The binder, a nanobody, covers a patch of helix, strand and loop on a DEAD/DEAH box helicase from Actinomycetes. The target sequence may represent just one domain of that protein. All structures and effects on binding here are computed, and none has been tested experimentally.

Target sequence: MVLAAADPANAYGAALPWPEPPEGAGHKPGRKAGSLVVLVDGDLTLYMERGGKTLLAWPTDPEDPSLRAAAEALANAARAGALGTVTVERTNGVSALTSPLGRALESAGFNATPRGLRLRA

Starting nanobody: EVQLVESGGGLVQPGGSLRLSCAASGSISRFIFIAWYRQAPGKGRELVAGISYYGGTEYADSVKGRFTISRDNAKNTLYLQMNSLRPEDTAVYYCAFQDEGPGGSETITYWGQGTLVTVSS

Co-folded model of the target and the binder:
């Protein structure tokens, strides 16, 4: 489920505290305009900064089913035109191309570019 | 640090084929993005084709369906099979290997010296 970070249906940063940012991330989640969350079974899985370039991903195992589910949710939102053209450049402070989320995004239909992973609507 | 040596360029008639090779001095499987670029006279350098860390491929629209990028990790070699060549494919072709910089904050790109491809009758 992809929601605005400030959406009332997102409890994180309101009724629930934000989980600690993944190590090395260099930024923290917040209920900011233009930011998104991806919830899988109610659990915060991804946080996307405005613009779609910088993500936090809490699962770190490339085989984690929640990463796959979150990547598919992002791909579906992008195909439906809800996100526009998205290029994911950094995940947890490193290149998306080598990250566990990056593997899941490629499997969900994102294309690799020298800047990162891109899907067009 | 890696050294890259391109080979396989030459003169070919329109409709012809060439296979470019890029021999690396070390393992190529660790790079975040490995690619062929080209630069025609008077133009900027452009991405032709690339392979991501996880093996996903990307092609410029102008070469899609005609060019195939591949790699042989055992031989530390990147290839570009170019079919149905056109005069507008005339350029110096460079291989480029992109790595994560120290601390993950920037990328470092290693370039070969280039191999000339001329498509002319």
């Amino acid at each position: 489920m992809v929601l605005a970070a400030a959406d009332p249906a997102n409890a994180y940063g309101a009724a629930l505290p934000w989980p600690e940012p993944p190590e090395g991330a260099g930024h923290k989640p917040g209920r900011k305009a233009g930011s998104l969350v991806v919830l899988v079974d109610g659990d915060l899985t991804l946080y996307m900064e405005r613009g779609g370039k910088t993500l936090l991903a809490w699962p770190t195992d490339p085989e984690d089913p929640s990463l796959r589910a979150a990547a598919e949710a992002l791909a579906n939102a992008a195909r439906a035109g809800a996100l526009g053209t998205v290029t994911v450049e950094r995940t947890n402070g490193v290149s998306a191309l080598t990250s566990p989320l990056g593997r899941a995004l490629e499997s969900a239909g994102f294309n690799a570019t020298p800047r990162g992973l891109r899907l067009r609507a | 640090e890696v050294q890259l040596v391109e080979s396989g360029g030459g003169l070919v008639q329109p409709g012809g084929s060439l296979r470019l090779s890029c021999a690396a001095s070390g393992s190529i499987s660790r790079f975040i993005f490995i690619a062929w670029y080209r630069q025609a006279p008077g133009k900027g350098r452009e991405l032709v084709a690339g392979i991501s860390y996880y093996g996903g491929t990307e092609y410029a629209d102008s070469v899609k369906g005609r060019f195939t990028i591949s790699r042989d990790n055992a031989k530390n070699t990147l290839y570009l099979q170019m079919n149905s060549l056109r005069p507008e494919d005339t350029a110096v072709y460079y291989c480029a290997f992109q790595d994560e910089g120290p601390g993950g904050s920037e990328t470092i790109t290693y370039w070969g010296q280039g191999t000339l491809v001329t498509v002319s009758s």

Residues are numbered sequentially along each chain, not by an antibody scheme. Every mutation is made in the binder, on the working design, meaning the best one so far.

## Design 1

Q: Does S52->M/G104->E gain or lose predicted affinity for the target?

A: It loses a great deal. In the starting binder, S52 in CDR2 hydrogen-bonds to target E106, and the backbone of G104 in CDR3 hydrogen-bonds to target R90. The variant has no reliable modeled placement, and the two mutations' effects cannot be separated.

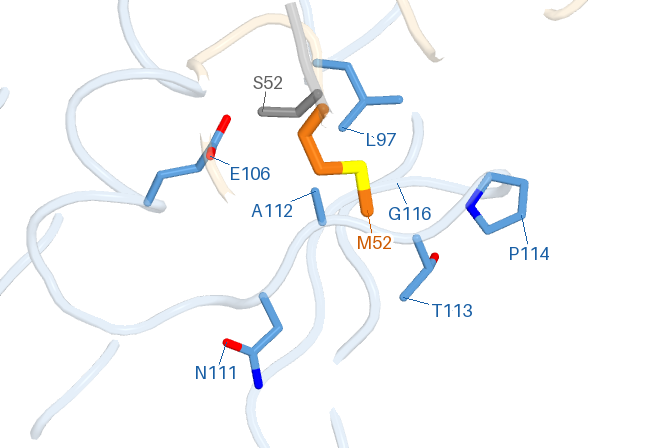
S52->M overlaid on the earlier pose near target E106 and N111, with the old side chain gray, the new one orange and target residues blue. Each close-up shows one of several predicted models, with close polar atoms joined by dashes; the description keeps to bonds found in a majority of the models.

## Design 2

Q: Is F33->S predicted to strengthen or weaken binding?

A: It is predicted to weaken it sharply. F33 in CDR1 rests against target A112, T113 and P114. With serine, no convincing complex emerges, probably because so small a side chain cannot cover that stretch.

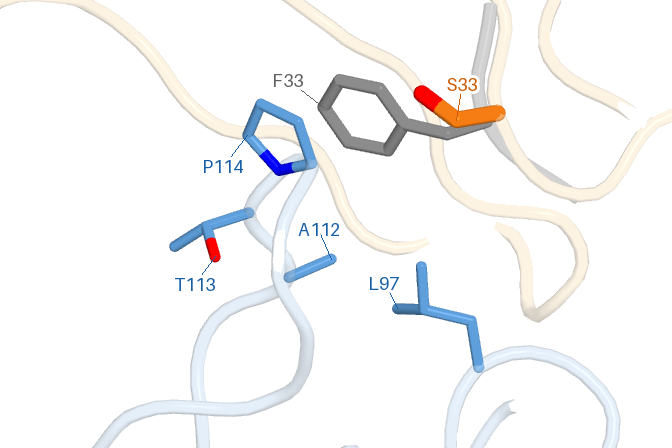
F33->S overlaid on the earlier pose beside target A112, T113 and P114.

## Design 3

Q: Is Y54->K a predicted improvement over the working design?

A: No, it is a large step backward. Y54 in CDR2 lies against target L97, T98, S99 and R103 and hydrogen-bonds to the backbone of T98 and S99. The lysine variant finds no dependable pose. Losing the flat ring and putting a positive charge near R103 may both hurt.

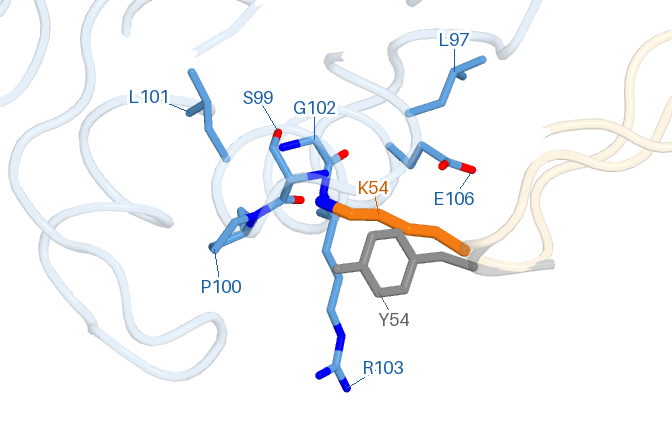
Y54->K overlaid on the earlier pose near target L97, S99 and R103.

## Design 4

Q: Is F33->H worth making?

A: Probably not; binding is predicted to fall steeply. Histidine keeps a ring at the position facing target A112, T113 and P114, yet the binder cannot be placed with confidence. A smaller, more polar ring seems a poor substitute for phenylalanine here.

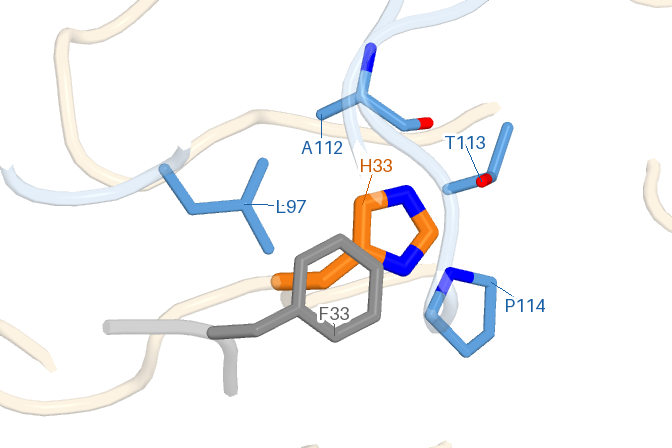
F33->H with target L97, A112, T113 and P114.

## Design 5

Q: Is E58->L expected to let the binder engage the target more strongly?

A: Yes, more strongly. E58 in CDR2 only grazes target N111 and A112, whereas leucine settles against T113. Binder I32 also picks up a contact with target S95. A nonpolar side chain probably suits this strand better than a charge with no partner. E58->L joins the working design.

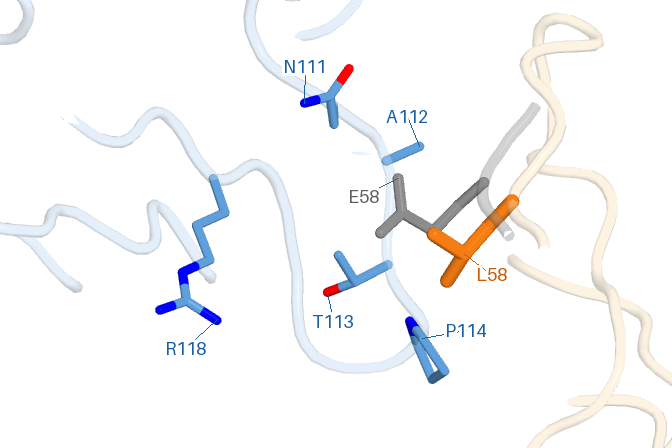
E58->L near target N111, A112 and T113.

## Design 6

Q: Does Y53->F lose or gain predicted affinity relative to the working design?

A: Neither. Both rings at this CDR2 position rest on target T98, so the hydroxyl appears dispensable. The working design stays as it is.

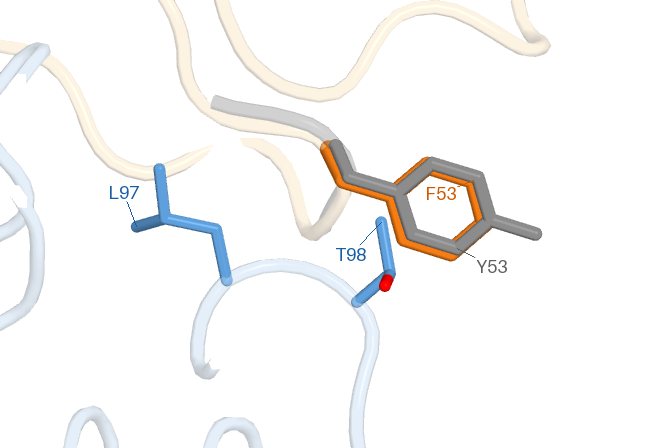
Y53->F beside target L97 and T98.

## Design 7

Q: What does Y54->F do to predicted affinity?

A: It leaves it about the same. Phenylalanine keeps the packing against target L97, T98, S99 and R103 and adds G102, but forms neither backbone hydrogen bond. Binder I32 loses target S95, and binder F33 loses a contact with target L97. Set beside the lysine result, this suggests that the ring matters more than the hydroxyl. Y54 stays.

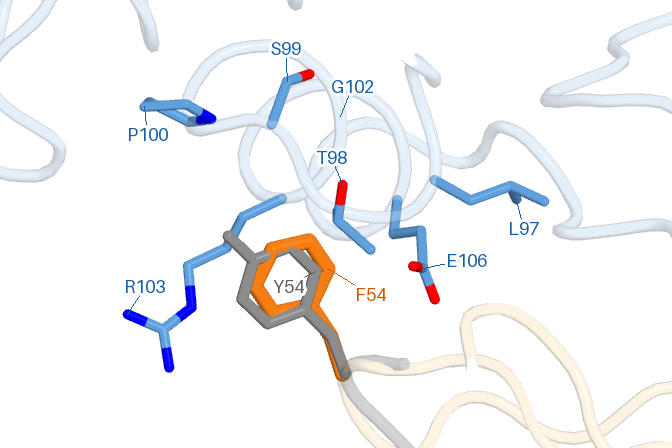
Y54->F among target T98, S99, G102 and R103.

## Design 8

Q: Is F33->Y/Y53->F predicted to strengthen or weaken binding?

A: It is predicted to strengthen it. Y33 keeps the packing on target L97, A112, T113 and P114 and adds a hydrogen bond to the A112 backbone. F53 still sits on target T98, while binder I32 and Y54 lose target S95 and L97, respectively. Since Y53->F alone makes little difference, Y33 is the likely source of the gain. Both mutations are carried forward.

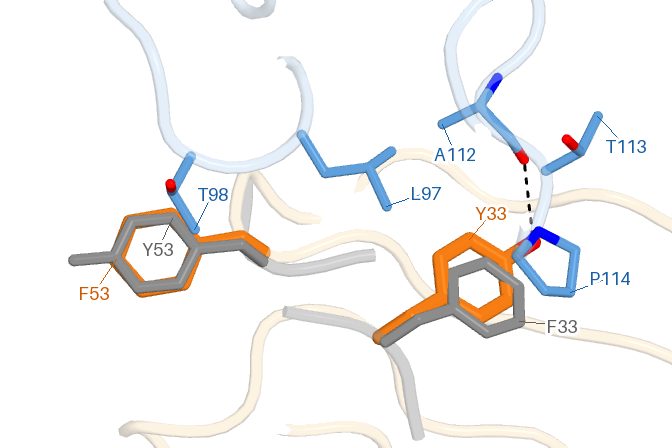
F33->Y/Y53->F with target L97, T98, A112, T113 and P114.

## Design 9

Q: Does G56->K improve on the working design's predicted binding?

A: No, it is a step backward. G56 in CDR2 now only brushes target E106. Lysine packs against that residue and hydrogen-bonds to its backbone, but forms no salt bridge, and binder Y54 loses its packing on target S99. The loop may need glycine's flexibility more than the added contacts.

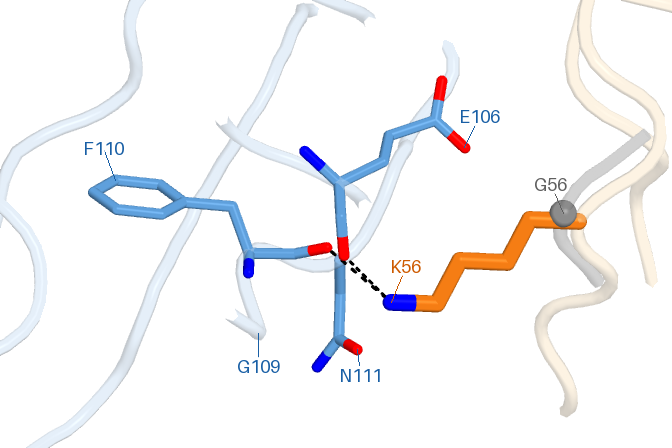
G56->K near target E106, G109 and N111.

## Design 10

Q: Is I32->S worth a try?

A: Probably, yes; a gain in binding is predicted. I32 in CDR1 touches target T98, while serine touches L97 instead. The salt bridge between binder E100 and target R90 disappears, so the contacts do not readily explain the gain. A smaller side chain may let the loop seat more comfortably. I32->S enters the working design.

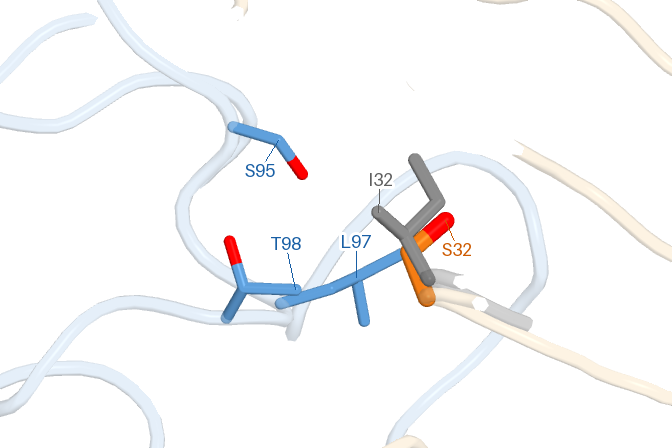
I32->S near target S95, L97 and T98.

## Design 11

Q: Will F53->I/L58->V give stronger modeled binding?

A: No, much weaker. I53 still meets target T98, but V58 contacts N111 in place of T113. Binder Y54 trades its packing on target S99 for E106. Losing the ring at 53, shortening the side chain at 58, or both could be responsible.

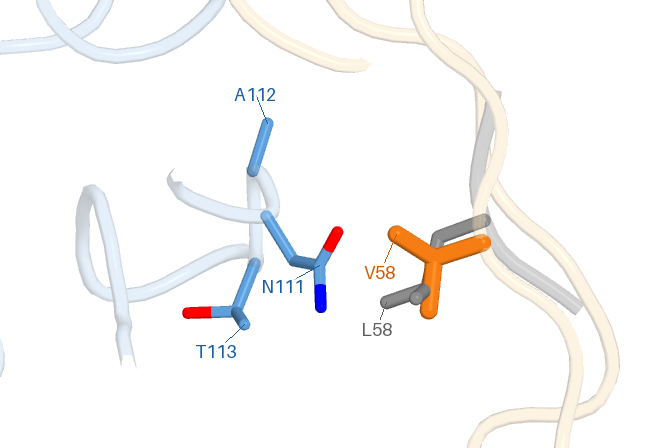
L58->V beside target N111, A112 and T113.

## Design 12

Q: Relative to the working design, is S52->H/F53->N expected to lose or gain affinity?

A: It is expected to lose heavily. The mutations replace the serine bonded to target E106 and the ring lying on target T98, and no trustworthy pose remains. Crowding at 52 and poorer packing at 53 are both plausible causes.

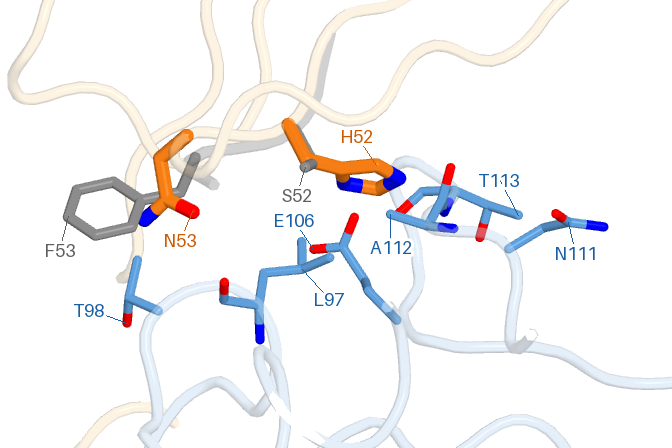
S52->H/F53->N overlaid on the earlier pose near target T98 and E106.

## Design 13

Q: Does S52->K gain or lose predicted affinity?

A: It loses a lot. Lysine could in principle pair with target E106, the serine's hydrogen-bond partner, yet the model cannot settle on a complex. This mutation is made alone, and it agrees with the methionine and histidine variants in suggesting that position 52 has little room.

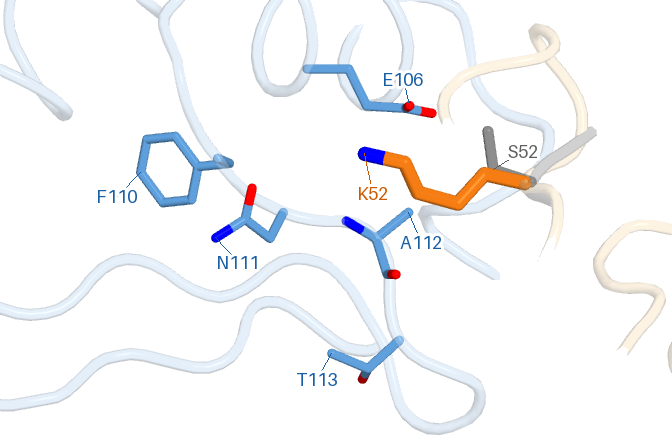
S52->K overlaid on the earlier pose near target E106, F110 and N111.

## Design 14

Q: Is S32->L/G104->W predicted to strengthen or weaken binding?

A: It is predicted to weaken it. L32 extends the serine's contact with target L97 to S95 and T98. Binder E100 regains its salt bridge with target R90 and hydrogen-bonds to the S95 backbone. However, W104 leans on target G93 and loses glycine's backbone hydrogen bond to R90. Either mutation could be the cause, and the extra contacts evidently do not compensate.

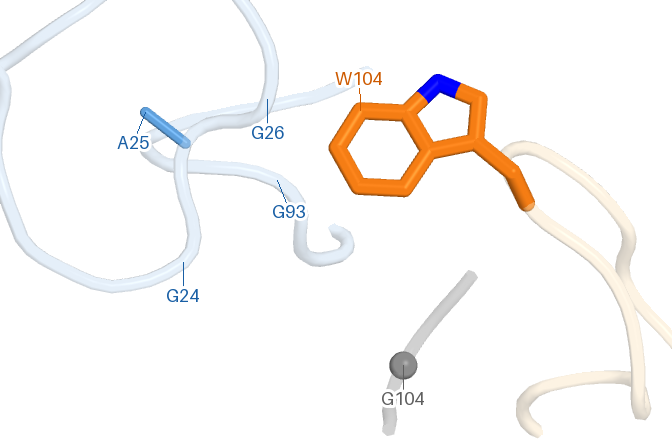
G104->W near target G24, A25, G26 and G93, with the old binder overlaid on the new pose.

## Design 15

Q: Is L58->P/G104->L a predicted improvement over the working design?

A: No, it is a step backward. P58 gives up the packing on target T113 and only skims A112. L104 loses the hydrogen bond to target R90 and makes no lasting contact in return. Either loss could account for the decline.

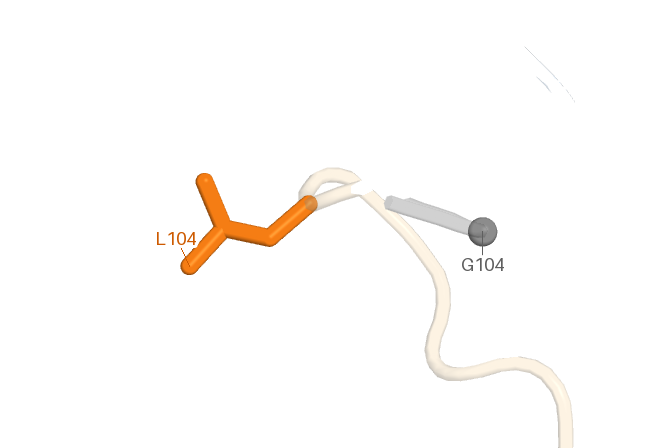
G104->L with the old binder overlaid on the new pose and no target residue close enough to draw.

## The final design

The best is design 10, which carries I32->S/F33->Y/Y53->F/E58->L. It has a confidently modeled interface and is predicted to bind far better than the starting nanobody.

Final sequence: EVQLVESGGGLVQPGGSLRLSCAASGSISRFSYIAWYRQAPGKGRELVAGISFYGGTLYADSVKGRFTISRDNAKNTLYLQMNSLRPEDTAVYYCAFQDEGPGGSETITYWGQGTLVTVSS

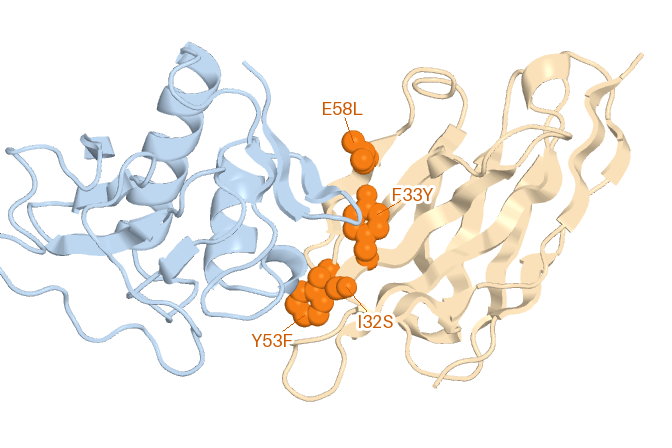
The whole final complex, with the target pale blue, the binder pale orange and side chains that differ from the start as orange spheres.

## What this target wants

The predictions favor large aromatic rings at binder positions 33 and 54. At 33, tyrosine appears best, covering target L97 and A112 through P114 while bonding to the A112 backbone. At 54, tyrosine or phenylalanine serves against target T98, S99, G102 and R103. Either ring also suits position 53, over target T98.

Leucine is favored at 58, against target T113. So are small residues at three positions: serine at 52 for the hydrogen bond to target E106, serine at 32 beside target L97, and glycine at 56. Glycine at 104 preserves the backbone bond to target R90, although its replacements are only tested alongside other mutations. Binder L47 and Q98 contact target P114, and binder E100 touches target S95, but these positions are never varied.

The predictions argue against serine or histidine at 33, lysine at 54 or 56, and bulky side chains at 52. They also give no reason to chase contacts for their own sake, since modeled binding can improve as a salt bridge is lost and decline as it returns.